# Mutating a minibinder against polyamine aminopropyltransferase

Our target is polyamine aminopropyltransferase from Gammaproteobacteria.

Target sequence: MSKRFIETLYKTYGQSFIVDEILFESKTDHQHLIIFNNEQFGRVMALDGVIQTTEKDEFIYHEMLTHVPLFAHGNAKRVLIIGGGDGGILREVLRHPEVEHVTMVEIDQAVVDMCKQYFPKHSDGAFDDPRVNLVIDDGVDFIVNNTELYDVIISDSTDPEGPGEVLFSSRFYKGCKESLTEGGILATQNGVSFMQIDEVKTTFNRFEGLFTDRWFYAAPVPTYIGGIMTLAWGTDNEALRQQSVEEIRERFTQSNIKTRYYTPELHVASFALPQYVVDVLK

Starting binder: GYEAMMDKAEGVADRRFAIEVPLVKDPSLTRAQREQLIAEYKRLMAELKQTFEDNIATSDDPEERQYVRQMKSEVMAMYDKSAAHYEAQL

A model of the two together, with the target as the first chain:
Amino acid sequence: MSKRFIETLYKTYGQSFIVDEILFESKTDHQHLIIFNNEQFGRVMALDGVIQTTEKDEFIYHEMLTHVPLFAHGNAKRVLIIGGGDGGILREVLRHPEVEHVTMVEIDQAVVDMCKQYFPKHSDGAFDDPRVNLVIDDGVDFIVNNTELYDVIISDSTDPEGPGEVLFSSRFYKGCKESLTEGGILATQNGVSFMQIDEVKTTFNRFEGLFTDRWFYAAPVPTYIGGIMTLAWGTDNEALRQQSVEEIRERFTQSNIKTRYYTPELHVASFALPQYVVDVLK
Amino acid sequence: GYEAMMDKAEGVADRRFAIEVPLVKDPSLTRAQREQLIAEYKRLMAELKQTFEDNIATSDDPEERQYVRQMKSEVMAMYDKSAAHYEAQL
């Protein structure tokens, strides 16, 4: 009889995975982390009953969250990553030859160490790149106290849940705005639009007054269930989202970056949102 | 009610952030100017604390009161940490 992991992200709806082998499990009074093998997805990591990443589908999320803002900017030299302790975003950022410096802020060194051990291809040696400055800190504390400027900020951090989340989230986005160079881009993970439409609306409202151009783009990530994962986009340079496929393709071709999901066509098309999402962006 | 409390808390947070920006990013501030901004920061934190306490004192919903008590604890701890950080920079 095959044991199953049952995701508990949504009260009334969820996915399950056959657990072929448990590779790591740590359960304390405060958290439950599990890493297991699955034939379809390879190694799967779940935290407190919620899928965080898998070996076989991570490229979709990491490529889209990274390459859209970087190719849209076209000359990002300094990049800040908040969260992303598995190293997938870091791996993709470092593929851009114009990138001279990457700061990555992760709250827990143990997350980075665990991912290097159990998901080595996520980072694929990226943490050893001399351009990388790994900072162990709270993301809100870091960004509010940050004095450096970045061309692109990528947040792969879930918002705090529970009391005060609105105040923590607002402070975070304002800190990100104050840390961007003129015309820089903030890209951040958001919600699966059908299941978490309130997250889309909330983020859109939080970007009001911070960014001249506030929008979302989308990627279908198999293990972030419910359809379309949205990624939030903020910049004061409205032209960056309006670039043609041909403009993006020229940069992509010149970079010599090889991707498994991202294409210049998908880059441009991913900003086209379903009507029910557009209806909450008012 | 709770919605009014949150509107007020967000307004205080906006004013607090406006104080934080120069404290972090303006190297030309004198020590006296920094001390003045830190004092104003602390005054806003007292206003925020009172905003939470007023809701707790008037709410008839035990679950709301518990939720706001936890919010007060977490938010005030974050802001107290920031104030200590700014003072250490003097």

Every structure here is computed, and whether a mutation helps, hurts or preserves binding is a prediction, not a measurement.

## Round 1: F17W/Y67H

We begin with binder F17, in helix 1, resting against target K174, G175 and E178. Binder Y67, in helix 3, touches target G162 and P163 and hydrogen-bonds to the G162 backbone.

F17W/Y67H is predicted to have essentially no effect, so the starting design remains our incumbent. Tryptophan additionally reaches target V144 and R171, while histidine keeps only P163, and binder M71 loses target G164. Gains and losses may cancel.

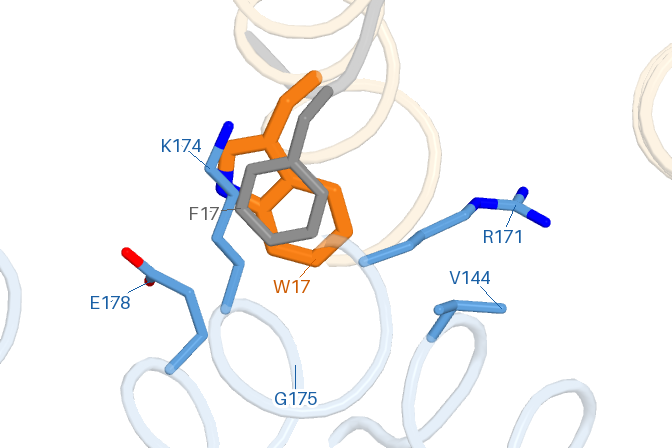
F17W beside target V144, R171, K174, G175 and E178, with the old side chain gray, the new one orange and target residues blue. Each close-up shows one of several predicted models, with close polar atoms joined by dashes; the text follows the consensus of the predictions, so the two can differ.

## Round 2: M6D/D14N

In helix 1, M6 grazes target V166, and D14 forms a salt bridge with target K174.

With M6D/D14N, we expect a far less stable complex. No reliable binding arrangement emerges. Neutralizing the bridge could be responsible, as could putting charge beside a valine.

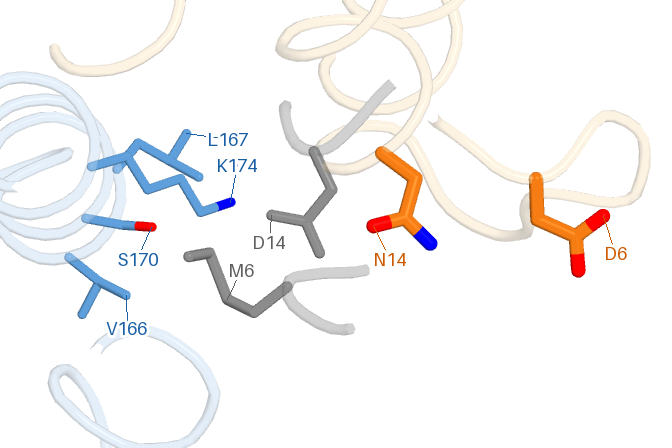
M6D/D14N overlaid on the incumbent's pose, near target V166, L167, S170 and K174.

## Round 3: E10H/Y79F

Binder E10, in helix 1, leans on target V166; Y79, in helix 3, brushes target L167 and R171.

The prediction puts E10H/Y79F far below the incumbent, without a dependable pose. Histidine may suit the nonpolar valine poorly, or the tyrosine hydroxyl may matter.

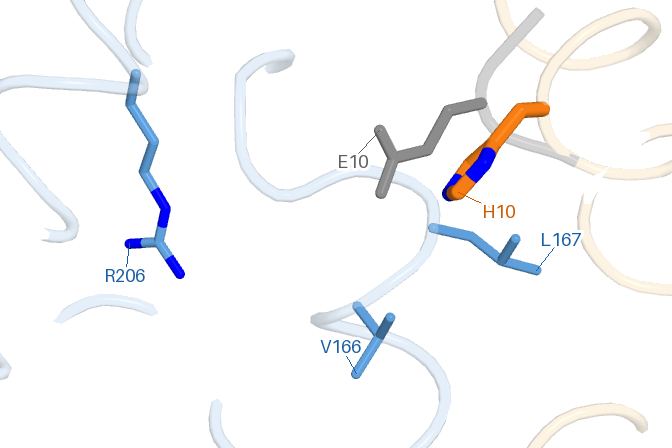
E10H with target V166, L167 and R206.

## Round 4: M71D/Y79N

Binder M71, in helix 3, lies against target P163 and G164, and Y79 has its light contacts with L167 and R171.

This pair is predicted to be strongly unfavorable, and its placement is uncertain. Both mutations substitute short polar side chains for large ones, plausibly removing hydrophobic packing.

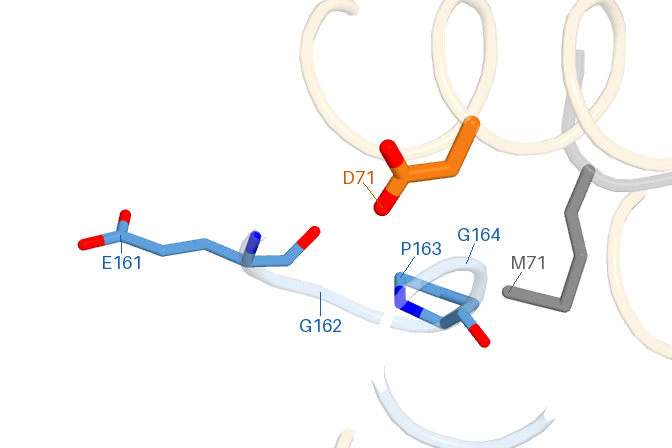
M71D with target E161, G162, P163 and G164.

## Round 5: E20D/H85Y

Binder E20, in helix 1, makes a salt bridge with target R171. H85, in helix 3, just reaches target N145.

If the binder acquires E20D/H85Y, the modelled complex becomes much less stable, with no trustworthy pose. Aspartate keeps the charge but may be too short, though we cannot exclude the tyrosine.

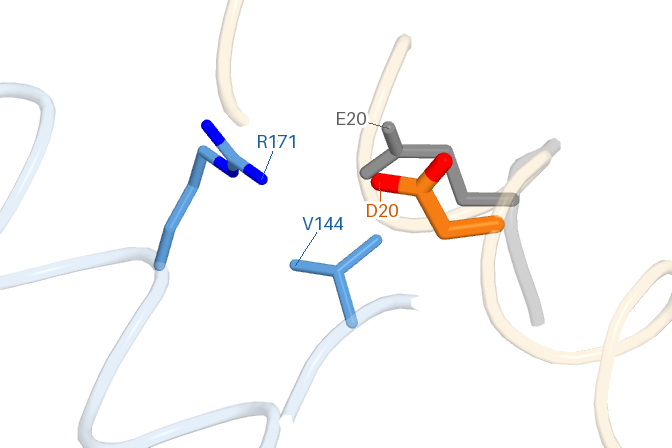
E20D with target V144 and R171.

## Round 6: D14Q/E20I

Now we change both acids, D14 and E20, which pair with target K174 and R171.

D14Q/E20I ranks far beneath the incumbent in the calculation, and the binder finds no convincing position. Neither replacement can form a salt bridge, the likeliest explanation.

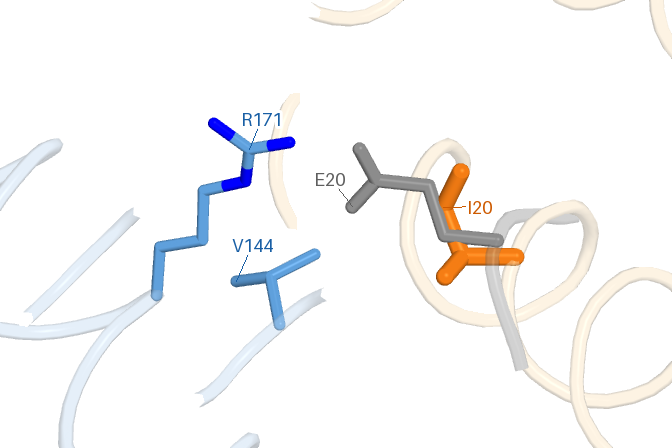
E20I overlaid on the incumbent's pose, near target V144 and R171.

## Round 7: Y41F/M78I

Binder Y41, in helix 2, skims target R171. M78, in helix 3, sits against target F168 and R171.

The predicted effect is strongly unfavorable, leaving the pose unresolved. Branched isoleucine may fit less well than flexible methionine, although the lost tyrosine hydroxyl could also contribute.

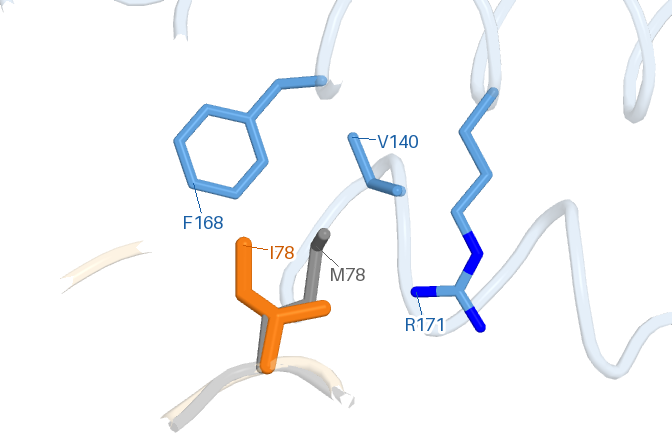
M78I overlaid on the incumbent's pose, near target V140, F168 and R171.

## Round 8: E10Q/E74Y

We return to binder E10, against target V166, alongside helix 3's E74, which lightly touches target P163 and F168.

Given E10Q/E74Y, the complex is expected to be far less stable, and no clear docking appears. Glutamine remains polar beside the valine, and tyrosine may crowd the interface.

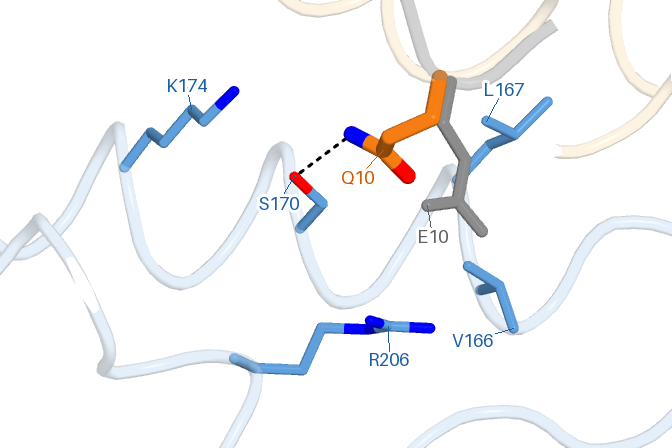
E10Q with target V166, L167, S170, K174 and R206.

## Round 9: E20D/K81P

Binder E20 pairs with target R171, and K81, in helix 3, forms a salt bridge with target D141.

The computed ranking places E20D/K81P far below the incumbent, again without a credible pose. Proline removes a charge and tends to break helices; the shortened acid may compound that.

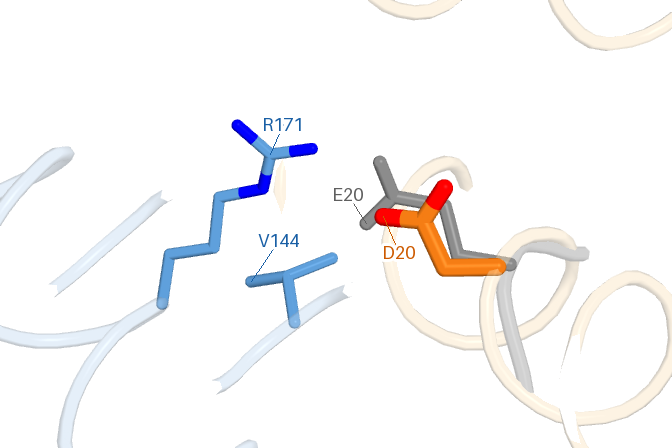
E20D overlaid on the incumbent's pose, near target V144 and R171.

## Round 10: E10M/S82Q

Binder E10 contacts target V166, while S82, in helix 3, hydrogen-bonds to target R171.

E10M/S82Q is predicted to be strongly favorable and becomes the incumbent. Methionine covers both target V166 and L167, and glutamine hydrogen-bonds to target N145 instead of R171. A hydrophobic side chain probably suits that greasy patch better than glutamate, histidine or glutamine, but we cannot divide the credit between these mutations.

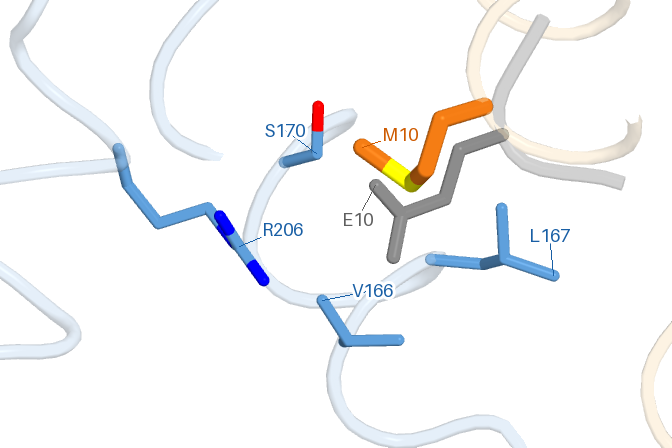
E10M with target V166, L167, S170 and R206.

## Round 11: Y67H/H85R

In this incumbent, Y67 rests on target G162 and P163, and H85 scarcely meets target N145.

With Y67H/H85R added, we expect a more stable complex, and we carry both forward. Histidine touches only P163, arginine settles against N145, and binder E74 gains packing on target F168. Y67H brought no net gain in round 1, which hints at arginine's reach, but its partner and background differed there.

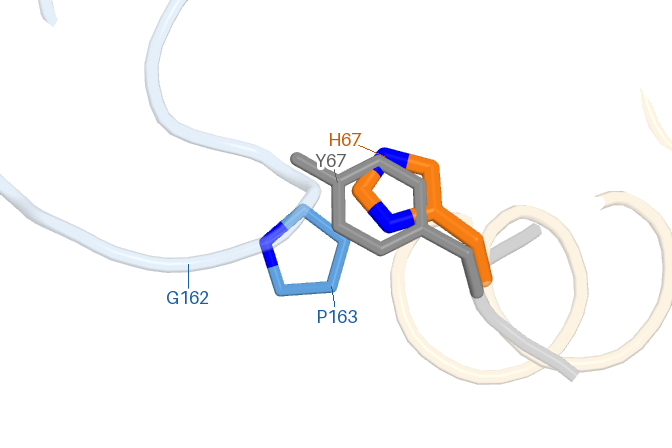
Y67H with target G162 and P163.

## Round 12: H67Y/R85Y

Binder H67 now sits on target P163, and R85 on target N145.

The prediction ranks H67Y/R85Y below the incumbent. The tyrosines keep those partners; binder M71 regains target G164, while M6 loses its packing on target V166. These modest shifts do not clearly explain the decline.

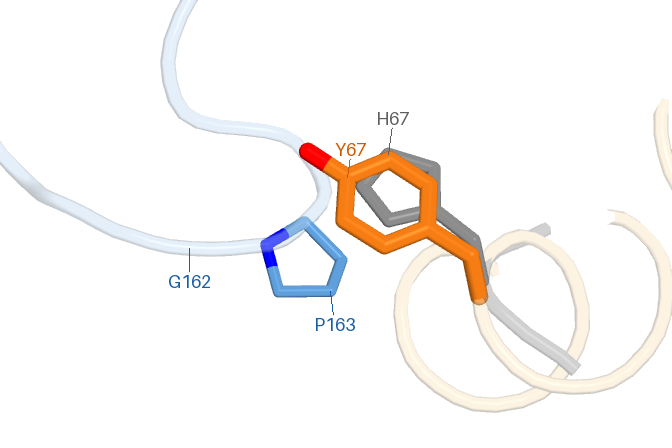
H67Y with target G162 and P163.

## Round 13: G11R/D80E

Neither G11, in binder helix 1, nor D80, in helix 3, touches the target consistently.

G11R/D80E has no appreciable predicted effect, and we keep the incumbent. The replacements make no lasting target contact either, which probably explains the tolerance.

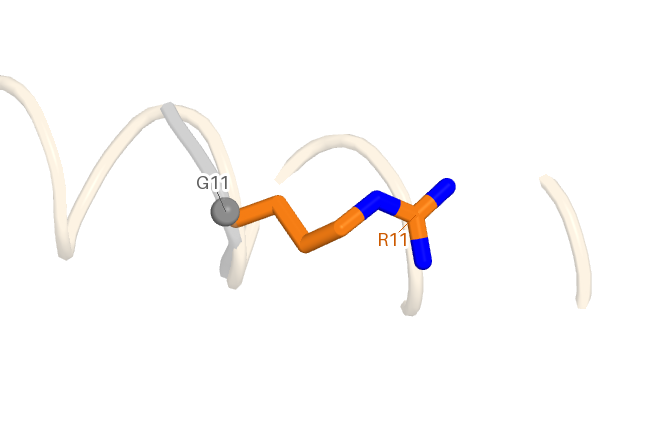
G11R, with no target residue close enough to draw.

## Round 14: D14E/V21Y

Binder D14 bridges to target K174, and V21, in helix 1, nestles against target E178.

Should the binder take on D14E/V21Y, the modelled complex is far less stable. Glutamate only grazes K174, tyrosine still contacts E178, and binder F17 loses target G175. The bridge seems to need the right geometry as well as charge, though tyrosine's bulk may be what disturbs it.

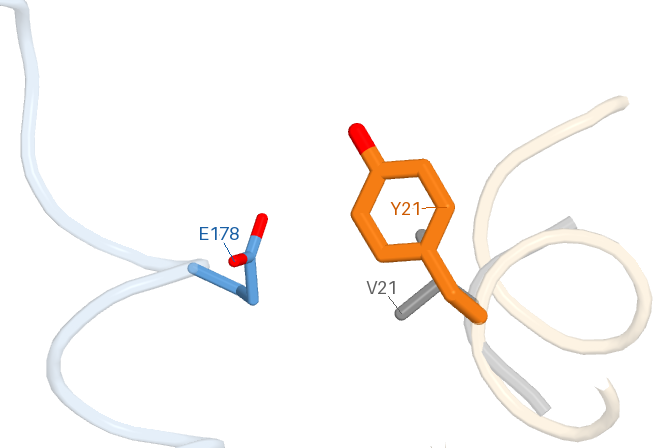
V21Y with target E178.

## Round 15: H67Y/Q82S

Here we restore two starting residues, replacing H67, on target P163, and Q82, hydrogen-bonded to target N145.

The calculation places H67Y/Q82S far below the incumbent. Tyrosine recovers its hydrogen bond to the target G162 backbone, serine its bond to target R171, and binder R16 contacts that same arginine. Meanwhile, binder M6 loses target V166, and K25 loses a hydrogen bond to the target N146 backbone. Since M10 and R85 remain, H67, Q82 or both appear to matter. The drop exceeds that of round 12, which also restored Y67, tentatively implicating Q82.

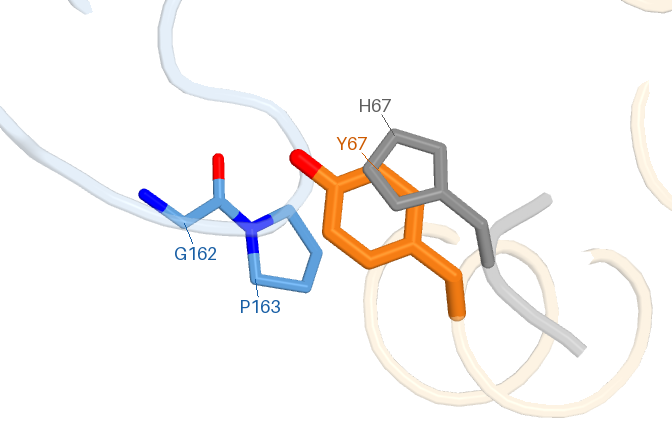
H67Y with target G162 and P163.

## Round 16: F17N/Y86H

Binder F17 covers target K174, G175 and E178; Y86, in helix 3, brushes target V144 and N145.

We predict a strongly unfavorable effect, with no well-defined pose. Asparagine probably cannot replace the broad surface that phenylalanine or tryptophan offers, although Y86H may share the blame.

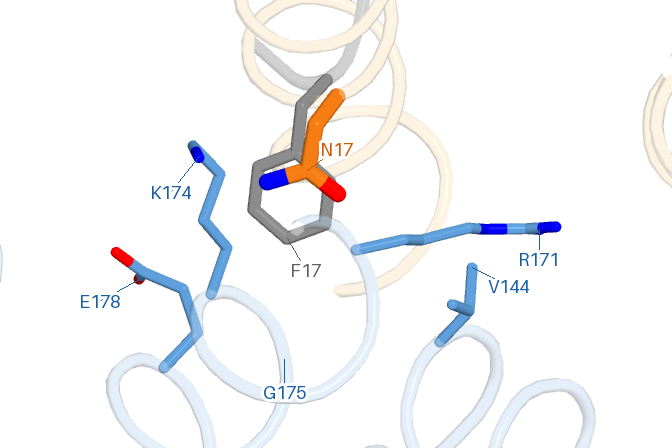
F17N with target V144, R171, K174, G175 and E178.

## Round 17: M71L/R85F

Binder M71 contacts target P163, and R85 contacts target N145.

With M71L/R85F, the expected complex is much less stable. Both replacements keep their partners, so the contacts leave this unexplained. As in round 12, an aromatic ring at 85 accompanies the decline.

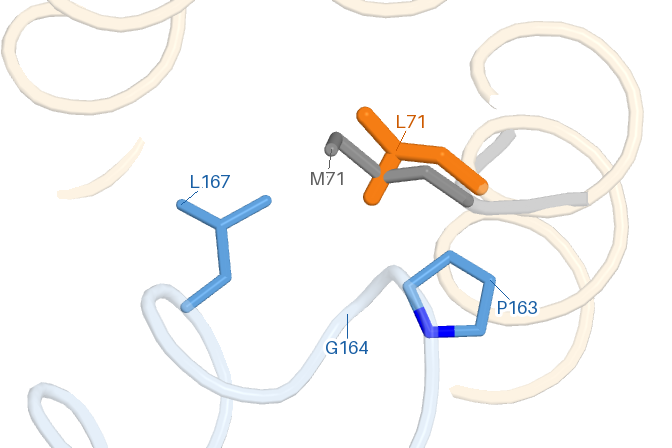
M71L with target P163, G164 and L167.

## What the predictions favor

Our best design comes from round 11 and carries E10M/Y67H/S82Q/H85R. Its interface is confidently modelled, and it is predicted to bind far better than the start.

Final binder: GYEAMMDKAMGVADRRFAIEVPLVKDPSLTRAQREQLIAEYKRLMAELKQTFEDNIATSDDPEERQHVRQMKSEVMAMYDKQAARYEAQL

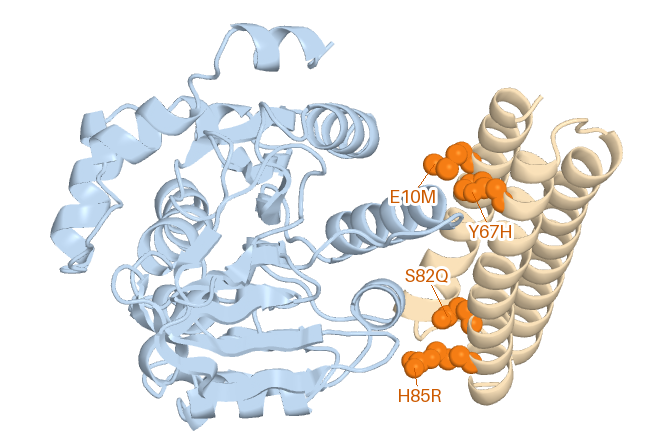
The final complex, with the target pale blue, the binder pale orange and the mutated side chains as orange spheres.

So what does this target want? Because mutations came in pairs, our preferences for individual positions are inferences.

The predictions favor hydrophobic cover for target V166 and L167, supplied by binder M6, M10, F52 and V75. They favor an aromatic at binder 17 over target K174, G175 and E178, with M71 and H67 against target P163, and M78 against target F168 and R171.

They also favor preserving the salt bridges from binder D14, E20 and K81 to target K174, R171 and D141, respectively. Beside target N145, long polar side chains fare best: binder Q82 for hydrogen bonding and R85 for packing.

What should we avoid? The predictions disfavor neutralizing or resizing the bridging acids, putting short polar residues at binder 17 or 71, placing proline in helix 3, and using phenylalanine or tyrosine at 85. Even conservative swaps at the interface deserve caution.